A helical minibinder against a bacterial DUF2513 protein

A tyrosine in a loop of the target, a bacterial DUF2513 domain-containing protein, is the most distinctive residue of the site examined here, offering both an aromatic face and a hydroxyl group. Nearby lie acidic loop residues and strands bearing hydrophobic side chains. The binder has 83 residues and meets this surface with two helices. All structures and binding effects described here are computed, and none has been measured.

Target sequence: MKRDMELIRSILKEIEACNDHYGLERAPQIEGHTEGEIAYHMKLLLEAGLIKALVNDYEEVPEFLSINLTWTGQDFLSAAKDESIWQKAKESVLKPGAAFTFDLLVAYLKAKVAEKLGIELP

Starting binder sequence: GAIEEERRLLQRLQRRGLRLREKVSRQYAAALAAFEARHGRPPREEGASPEERDILRQPGHLQAIAEFLERVAADLRALDAMQ

In silico complex, binder last:
């Protein structure tokens, strides 16, 4: 299953919109995407450290509970919500023929946020 | 009202958390036993294969589920004490 970066942004927005301190109760429903697609991307986000959740990984479609953004997830989404930064990331990191990892995208976005704010990241 | 809605949420979280703990705990025990049977040793942290890393991740995950359930139970008790 291929990574869908617009789906990733949508998932993070849904998690951010939840104001309950227990976080989002279960994986969000997002129009145009299957439960399996969403669960796959939730696993990517969990593995990348952008979200925290309780997870049952032993099911064909993983189950999620108590979903929150991490500090890194908040920073990522803040950058991803900036349309100029997001479009530049898609052109630079996600273009066909470029070597891409999710870690590289996270690092790129964090660097762009720091650049825009005039601070240096470690 | 608002209290009843919060109680229903907490009860759903508790029910699903207990079911999750049961499933993960059972599957962890099975994965651990299968690994030890095939390899004649427990999984190790240094030089862990992907299989070993997946198994070794589960105790921390189970602890997180336990802490979550403790928080939910405490919140339910607090709501009961308000009535």
């Amino acid at each position: 299953m291929k990574r869908d970066m617009e789906l990733i942004r949508s998932i993070l927005k849904e998690i951010e919109a939840c104001n309950d301190h227990y976080g989002l109760e279960r994986a969000p429903q997002i129009e145009g995407h299957t439960e399996g697609e969403i669960a796959y991307h939730m696993k990517l986000l969990l593995e990348a450290g952008l979200i925290k959740a309780l997870v049952n990984d032993y099911e064909e479609v993983p189950e999620f509970l108590s979903i929150n953004l991490t500090w890194t997830g908040q920073d990522f989404l803040s950058a991803a919500k900036d349309e100029s930064i997001w479009q530049k990331a898609k052109e630079s990191v996600l273009k066909p023929g470029a070597a891409f990892t999710f870690d590289l995208l996270v690092a790129y976005l964090k660097a762009k946020v720091a650049e825009k704010l005039g601070i240096e990241l470690p | 009202g608002a209290i009843e809605e919060e109680r229903r949420l907490l009860q759903r979280l508790q029910r699903r958390g207990l079911r999750l703990r049961e499933k993960v705990s059972r599957q962890y025990a099975a994965a651990l036993a299968a690994f030890e049977a095939r390899h004649g040793r427990p999984p190790r942290e240094e030089g862990a294969s992907p299989e070993e890393r997946d198994i070794l991740r589960q105790p921390g995950h189970l602890q997180a589920i336990a802490e979550f359930l403790e928080r939910v139970a405490a919140d339910l008790r607090a709501l009961d004490a308000m009535q």

The tyrosine is target Y22, initially surrounded by binder L10 and L13 from helix 1 and F68, R71, V72 and D75 from helix 2. Binder L20, I65 and F68 lie against the target's strands, while binder R12 and R16 form salt bridges with target E25. Every replacement is made in the binder, and each trial is built on, and compared with, the best design so far.

Trial 1 combines Q27→F with V72→Y, and the modelled interface deteriorates sharply. Q27 originally rests against target Y58, while V72 touches target Y22 and hydrogen bonds to it through its own backbone. The variant has no reliable predicted placement. An aromatic ring may be too bulky at either position, but the two effects cannot be separated.

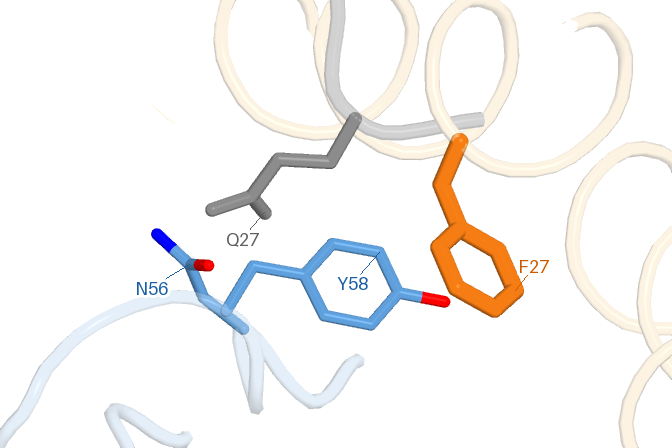
Q27→F beside target N56 and Y58, with the old side chain gray, the new one orange and target residues blue. The close-ups each come from a single predicted structure, whose polar contacts are dashed; some don't hold up in repeat predictions, and the text doesn't count them.

Trial 2, with L13→A and D75→S, comes out far behind in the prediction. Both original residues contact target Y22, the leucine through nonpolar packing and the aspartate also through a hydrogen bond. No dependable binding mode emerges, perhaps because shorter side chains leave the tyrosine poorly enclosed.

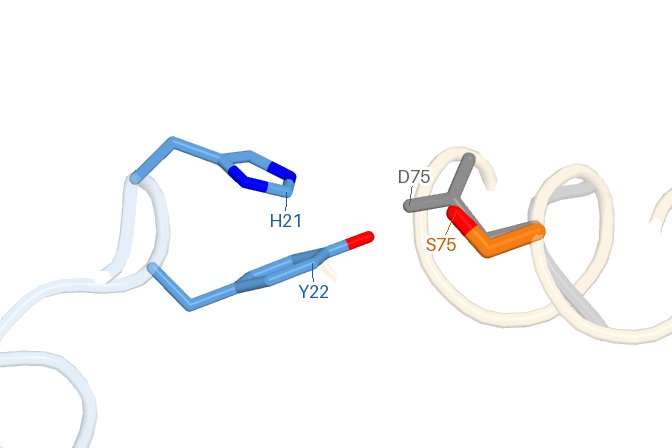
D75→S near target H21 and Y22, with the variant laid onto the earlier pose.

In trial 3, L9→F and L20→Y together rank much lower. L9 only grazes target D20 and E25, whereas L20 sits on target L54, N56 and L65. The complex can no longer be modelled with confidence. A hydroxyl may be unwelcome on this partly hydrophobic strand surface, though the phenylalanine at position 9 could equally be responsible.

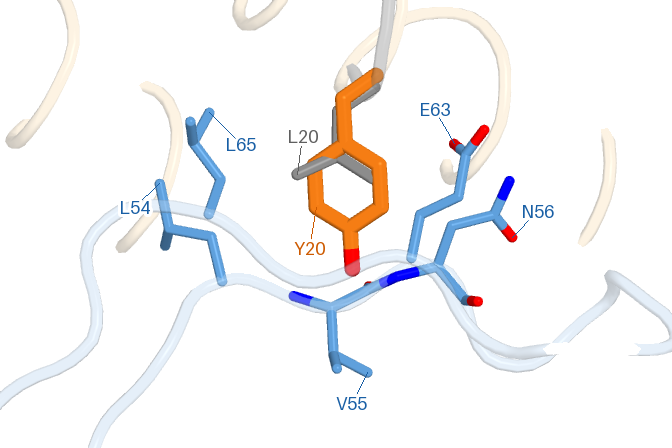
L20→Y near target L54, V55, N56, E63 and L65, with the variant laid onto the earlier pose.

Trial 4 makes the single replacement R12→Y, which is expected to reduce affinity greatly. The arginine forms a salt bridge with target E25 that a neutral tyrosine cannot reproduce, and the binder's position becomes uncertain. With nothing else altered, the result suggests that this charge pair helps anchor helix 1.

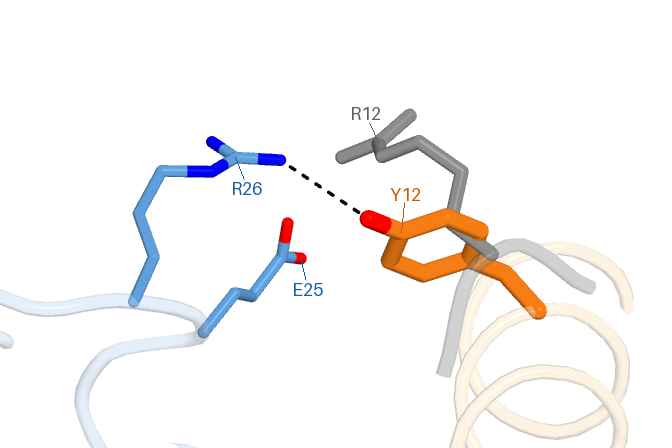
R12→Y beside target E25 and R26.

Trial 5 pairs K23→T with D75→Y and falls far behind in the prediction. Threonine cannot maintain the salt bridge from K23 to target E63, and tyrosine puts a large ring where a small carboxylate hydrogen bonds to target Y22. Either change could account for the lack of a credible docked structure.

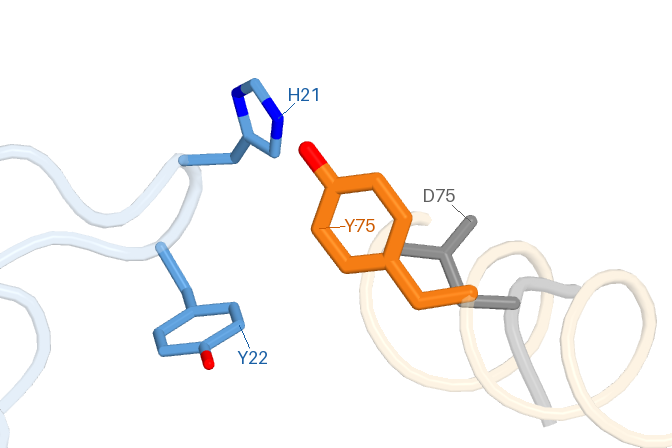
D75→Y beside target H21 and Y22.

With E6→R in trial 6, the modelled interface improves. The glutamate has no persistent contact with the target, but the arginine forms a salt bridge with target D20. Reversing the charge evidently suits this acidic loop, and the variant becomes the best design so far.

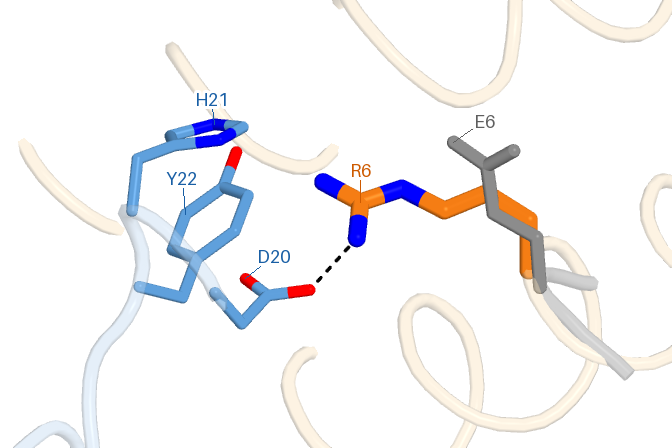
E6→R beside target D20, H21 and Y22.

Trial 7 introduces Y28→L and leaves the ranking essentially unchanged. Tyrosine and leucine both merely brush target Y58, so this peripheral position appears to contribute little with either side chain. Y28 is retained.

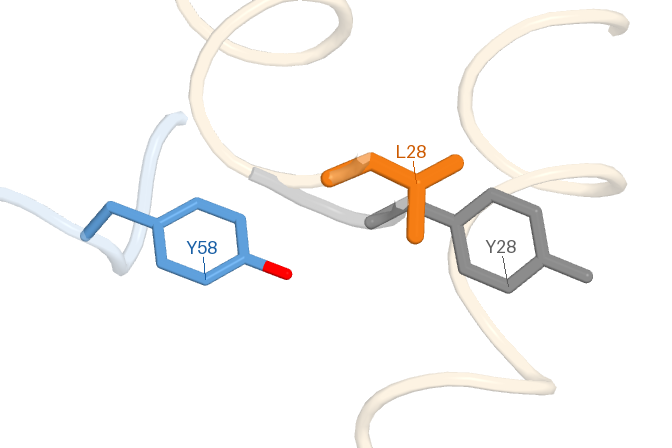
Y28→L beside target Y58.

Trial 8 brings together L10→M, L20→E and K23→E, and the modelled interface deteriorates severely. In the best design so far, L10 lies against target Y22 and L20 against target L54 and N56, while K23 now only skims target N56, E59 and E63. The variant finds no convincing pose. Placing carboxylates near a leucine and an already acidic surface is a plausible cause, although no replacement is isolated.

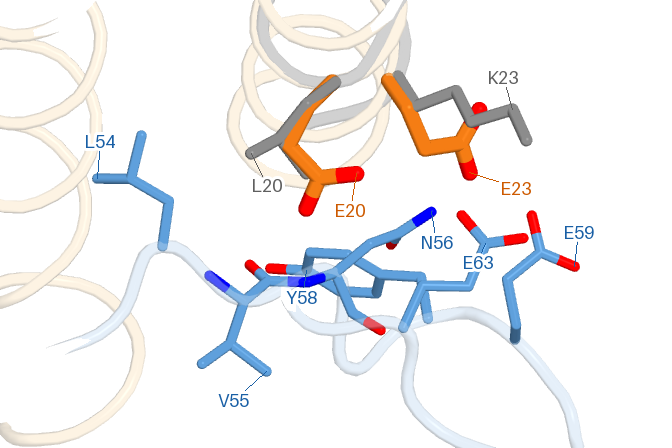
L20→E and K23→E near target L54, V55, N56, Y58, E59 and E63, with the variant laid onto the earlier pose.

The replacements in trial 9 are L13→N, L20→F and K23→F, and the design ranks lower. F20 spreads beyond target L54 and N56 to reach V55, E63, F64 and L65, and F23 settles against target N56. However, N13 nearly loses the contact that leucine makes with target Y22.

Elsewhere, binder R6 gains contacts with target H21 and Y22 and binder R19 pairs with target E63, while binder L9 and R16 draw away from target E25 and R26, respectively. Weaker nonpolar cover for the tyrosine may outweigh the gains, but the combined result judges no single replacement.

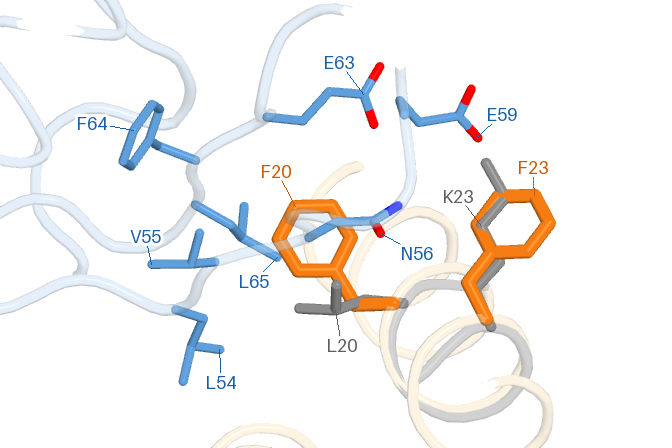
L20→F and K23→F beside target L54, V55, N56, E59, E63, F64 and L65.

Trial 10, L9→I, comes out about level in the prediction. Leucine at this stage leans on target E25, whereas isoleucine only grazes target D20 and E25. Binder L13 picks up a contact with that glutamate, which may compensate. The replacement is not kept.

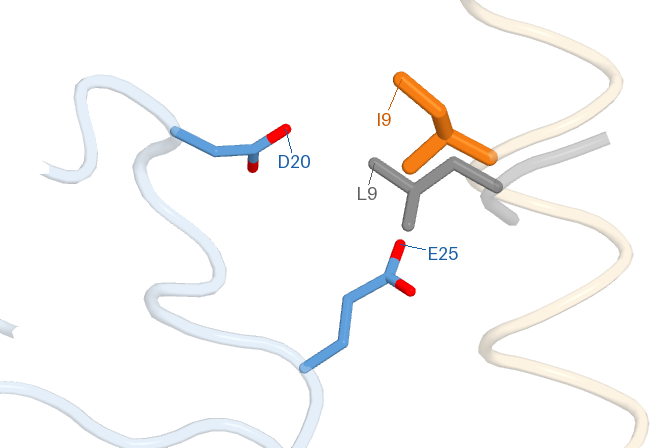
L9→I beside target D20 and E25.

In trial 11, V72→T has no appreciable effect on predicted affinity. Threonine resembles valine in size and branching, and it preserves both the packing against target Y22 and the backbone hydrogen bond to it. Shape may matter more here than a fully nonpolar side chain. V72 stays.

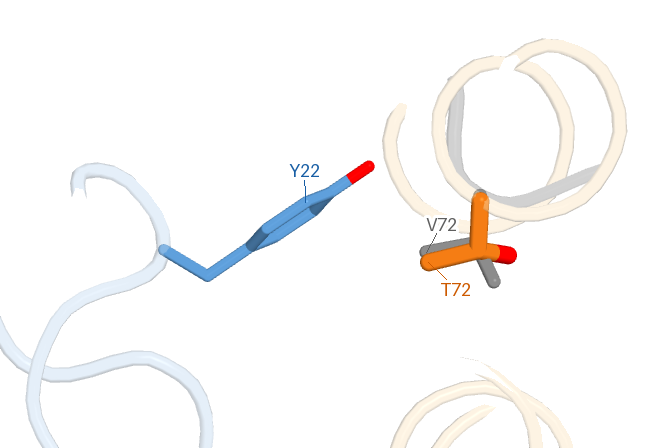
V72→T beside target Y22.

Trial 12 tests D75→F, and the design ranks far lower. The phenylalanine touches target Y22 but cannot make the aspartate's hydrogen bond. Binder F68 also loses contact with that tyrosine, and binder R16 and H61 lose their hydrogen bonds to the backbone of target F64 and V55, respectively.

New hydrogen bonds from binder Q27 to target N56 and E59, and a contact between binder L13 and target E25, do not make up the difference. A compact carboxylate seems to set the fit around the tyrosine, consistent with the poor results of the variants carrying serine or tyrosine here.

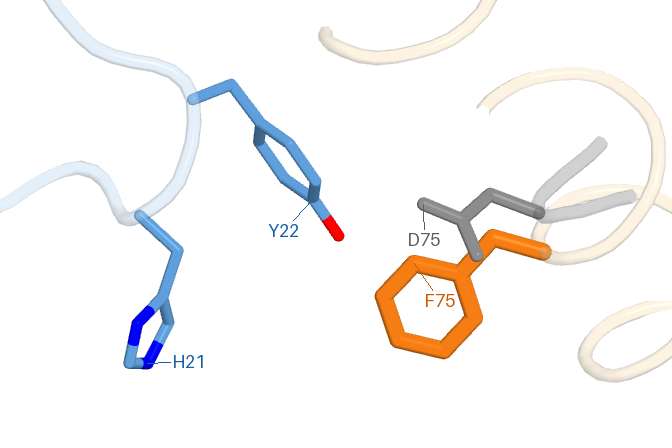
D75→F beside target H21 and Y22.

Trial 13 combines Q27→E with H61→R and comes out ahead in the prediction. E27 rests on target Y58 much as glutamine does. R61 keeps the histidine's hydrogen bond to the backbone of target V55 and trades packing on that valine for a salt bridge with target D57. Binder L20 also reaches target V55, and binder K23 reaches target Y58. The new charge pair is a likely contributor, though it is not tested alone. Both replacements are carried forward.

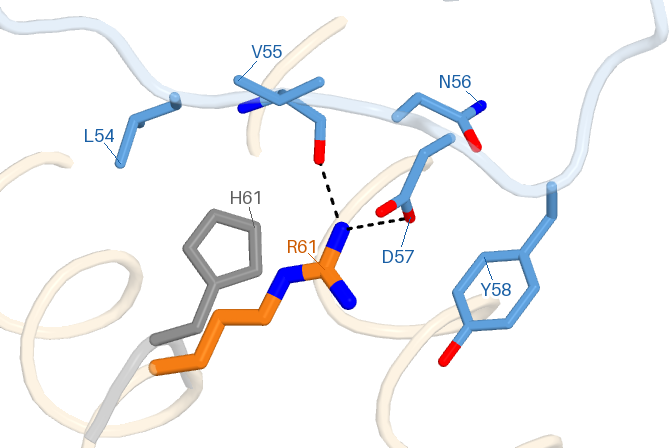
H61→R beside target L54, V55, N56, D57 and Y58.

Trial 14, with R6→T and R12→H, is expected to reduce affinity substantially. The arginines form salt bridges with target D20 and E25, respectively, and neither threonine nor a mostly neutral histidine offers the same charge or reach. The binder has no well-defined placement, in keeping with the earlier single replacements at both positions.

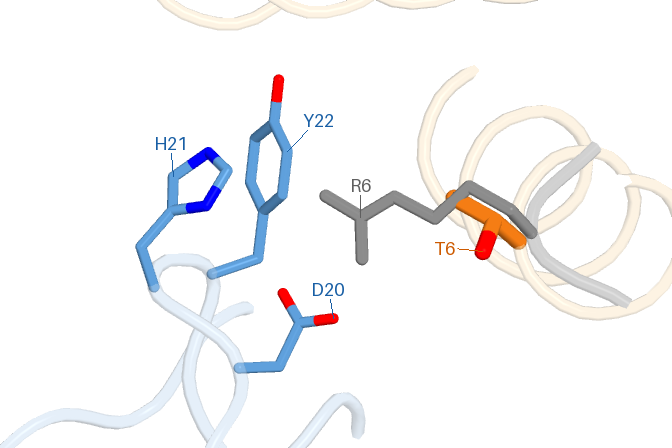
R6→T near target D20, H21 and Y22, with the variant laid onto the earlier pose.

Under R16→D in trial 15, the modelled interface deteriorates. The arginine hydrogen bonds to the backbone of target E25 and F64 and lies against target L65, despite the nearby positive charge of target R26. The binder now adopts a different pose, with D16 against target L54. A short acidic side chain presumably cannot replace the long hydrogen-bond donor that links the target's loop and strand.

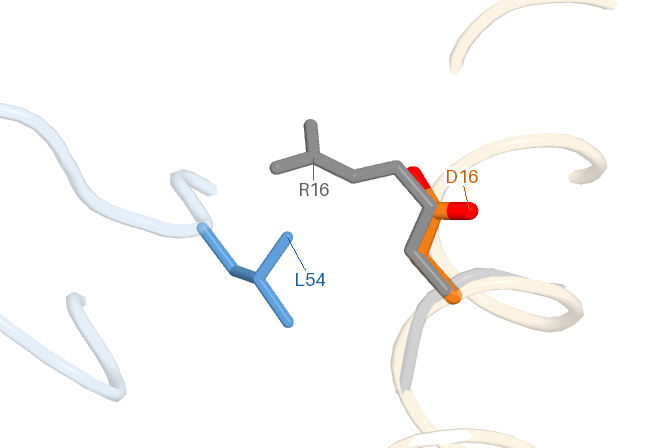
R16→D beside target L54, with the old binder laid onto the new pose.

Trial 16 introduces L20→F, E27→G and R61→K, and the design ranks higher. F20 keeps the leucine's contacts with target L54, V55 and N56 and extends to E63, F64 and L65. G27 largely gives up contact with target Y58. K61 retains the salt bridge with target D57 but not the backbone hydrogen bond to target V55.

Binder V24 now meets target N56 and Y58, binder K23 leaves that tyrosine, and binder R19 pairs with target E59. Broader coverage of the strands may explain the gain, although F20 makes the same contacts in the lower-ranked trial 9, where L13 and K23 are also replaced. All three replacements enter the best design so far.

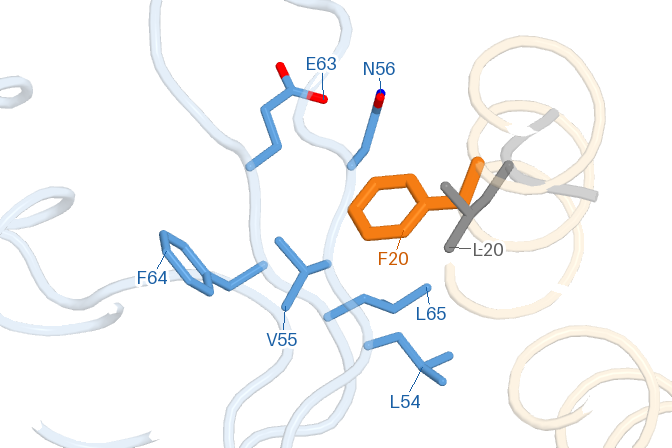
L20→F beside target L54, V55, N56, E63, F64 and L65.

Trial 17 makes R6→Q, F20→Y and Y28→F, and the variant comes out far behind in the prediction. The binder docks differently. Q6 lies against target Y58, with the arginine's salt bridge to target D20 gone. Y20 gives up most of the phenylalanine's strand contacts, hydrogen bonding to the backbone of target Y22 and touching target Y22, L65 and S66. F28 loses even the faint contact with target Y58. The lost charge, the added hydroxyl or both may drive the rearrangement.

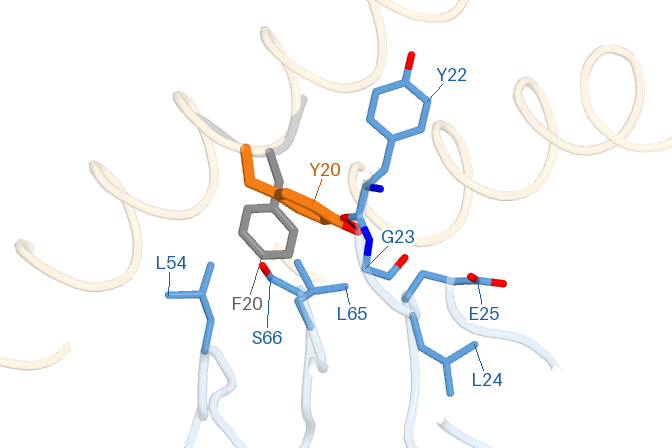
F20→Y beside target Y22, G23, L24, E25, L54, L65 and S66, with the old binder laid onto the new pose.

In trial 18, R12→Y, R16→Y and A64→Y cause a steep deterioration of the modelled interface. They remove the salt bridge from R12 to target E25 and the hydrogen bonds from R16 to the target backbone, and add bulk where A64 only just reaches target L54. No trustworthy complex results. R12→Y is highly damaging alone in trial 4, so little can be concluded about the other two.

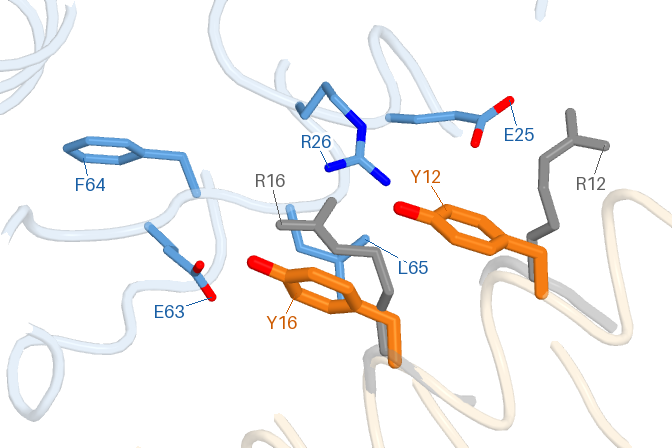
R16→Y and R12→Y near target E25, R26, E63, F64 and L65, with the variant laid onto the earlier pose.

Trial 19 combines R16→N, F20→A and R71→E, which together are expected to reduce affinity markedly. Asparagine lacks the reach of R16 toward the backbone of target E25 and F64, and alanine cannot cover the strands as F20 does. R71 hydrogen bonds to target Y22 through its own backbone, so the effect of its charge reversal is less clear. The binder's placement is again unresolved.

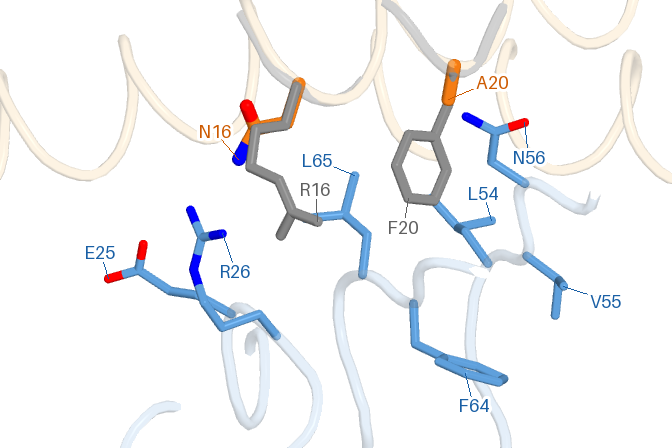
R16→N and F20→A near target E25, R26, L54, V55, N56, F64 and L65, with the variant laid onto the earlier pose.

The best design overall is that of trial 16, which ranks far higher than the start and has a confidently predicted interface. Its net replacements are E6→R, L20→F, Q27→G and H61→K.

Final binder sequence: GAIEERRRLLQRLQRRGLRFREKVSRGYAAALAAFEARHGRPPREEGASPEERDILRQPGKLQAIAEFLERVAADLRALDAMQ

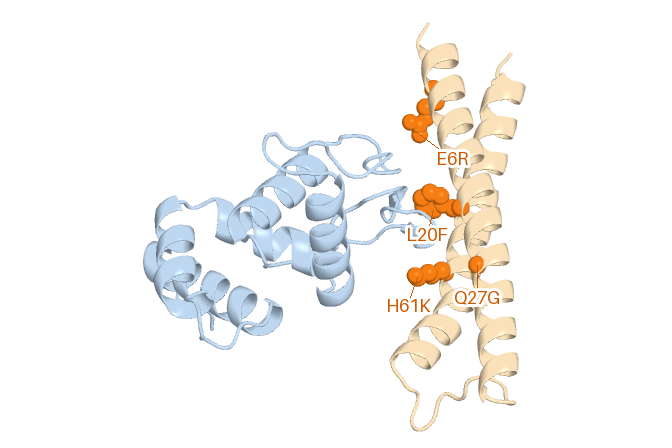
The final complex, with the target pale blue, the binder pale orange and side chains that differ from the start shown as orange spheres.

The predictions favor a binder that encloses target Y22 with nonpolar side chains at positions 10, 13 and 68, a small branched residue at 72 and a hydrogen-bonding aspartate at 75. They also favor positive charge facing the target's acidic loops: arginine at 6 for target D20, arginine at 12 for target E25 and, on less direct evidence, lysine or arginine at 61 for target D57. Position 16 is best served by arginine, which reaches the backbone of target E25 and F64. Over the strands, the preferred design uses phenylalanine at 20, supported by binder I65 and F68, while positions 9 and 28 tolerate the modest changes tested alone.

The clearest things to avoid, according to the predictions, are tyrosine at 12, aspartate at 16 and phenylalanine at 75. Shrinking L13 or placing tyrosine, glutamate or alanine at 20 also accompanies poorer predicted binding, though only in combination with other replacements.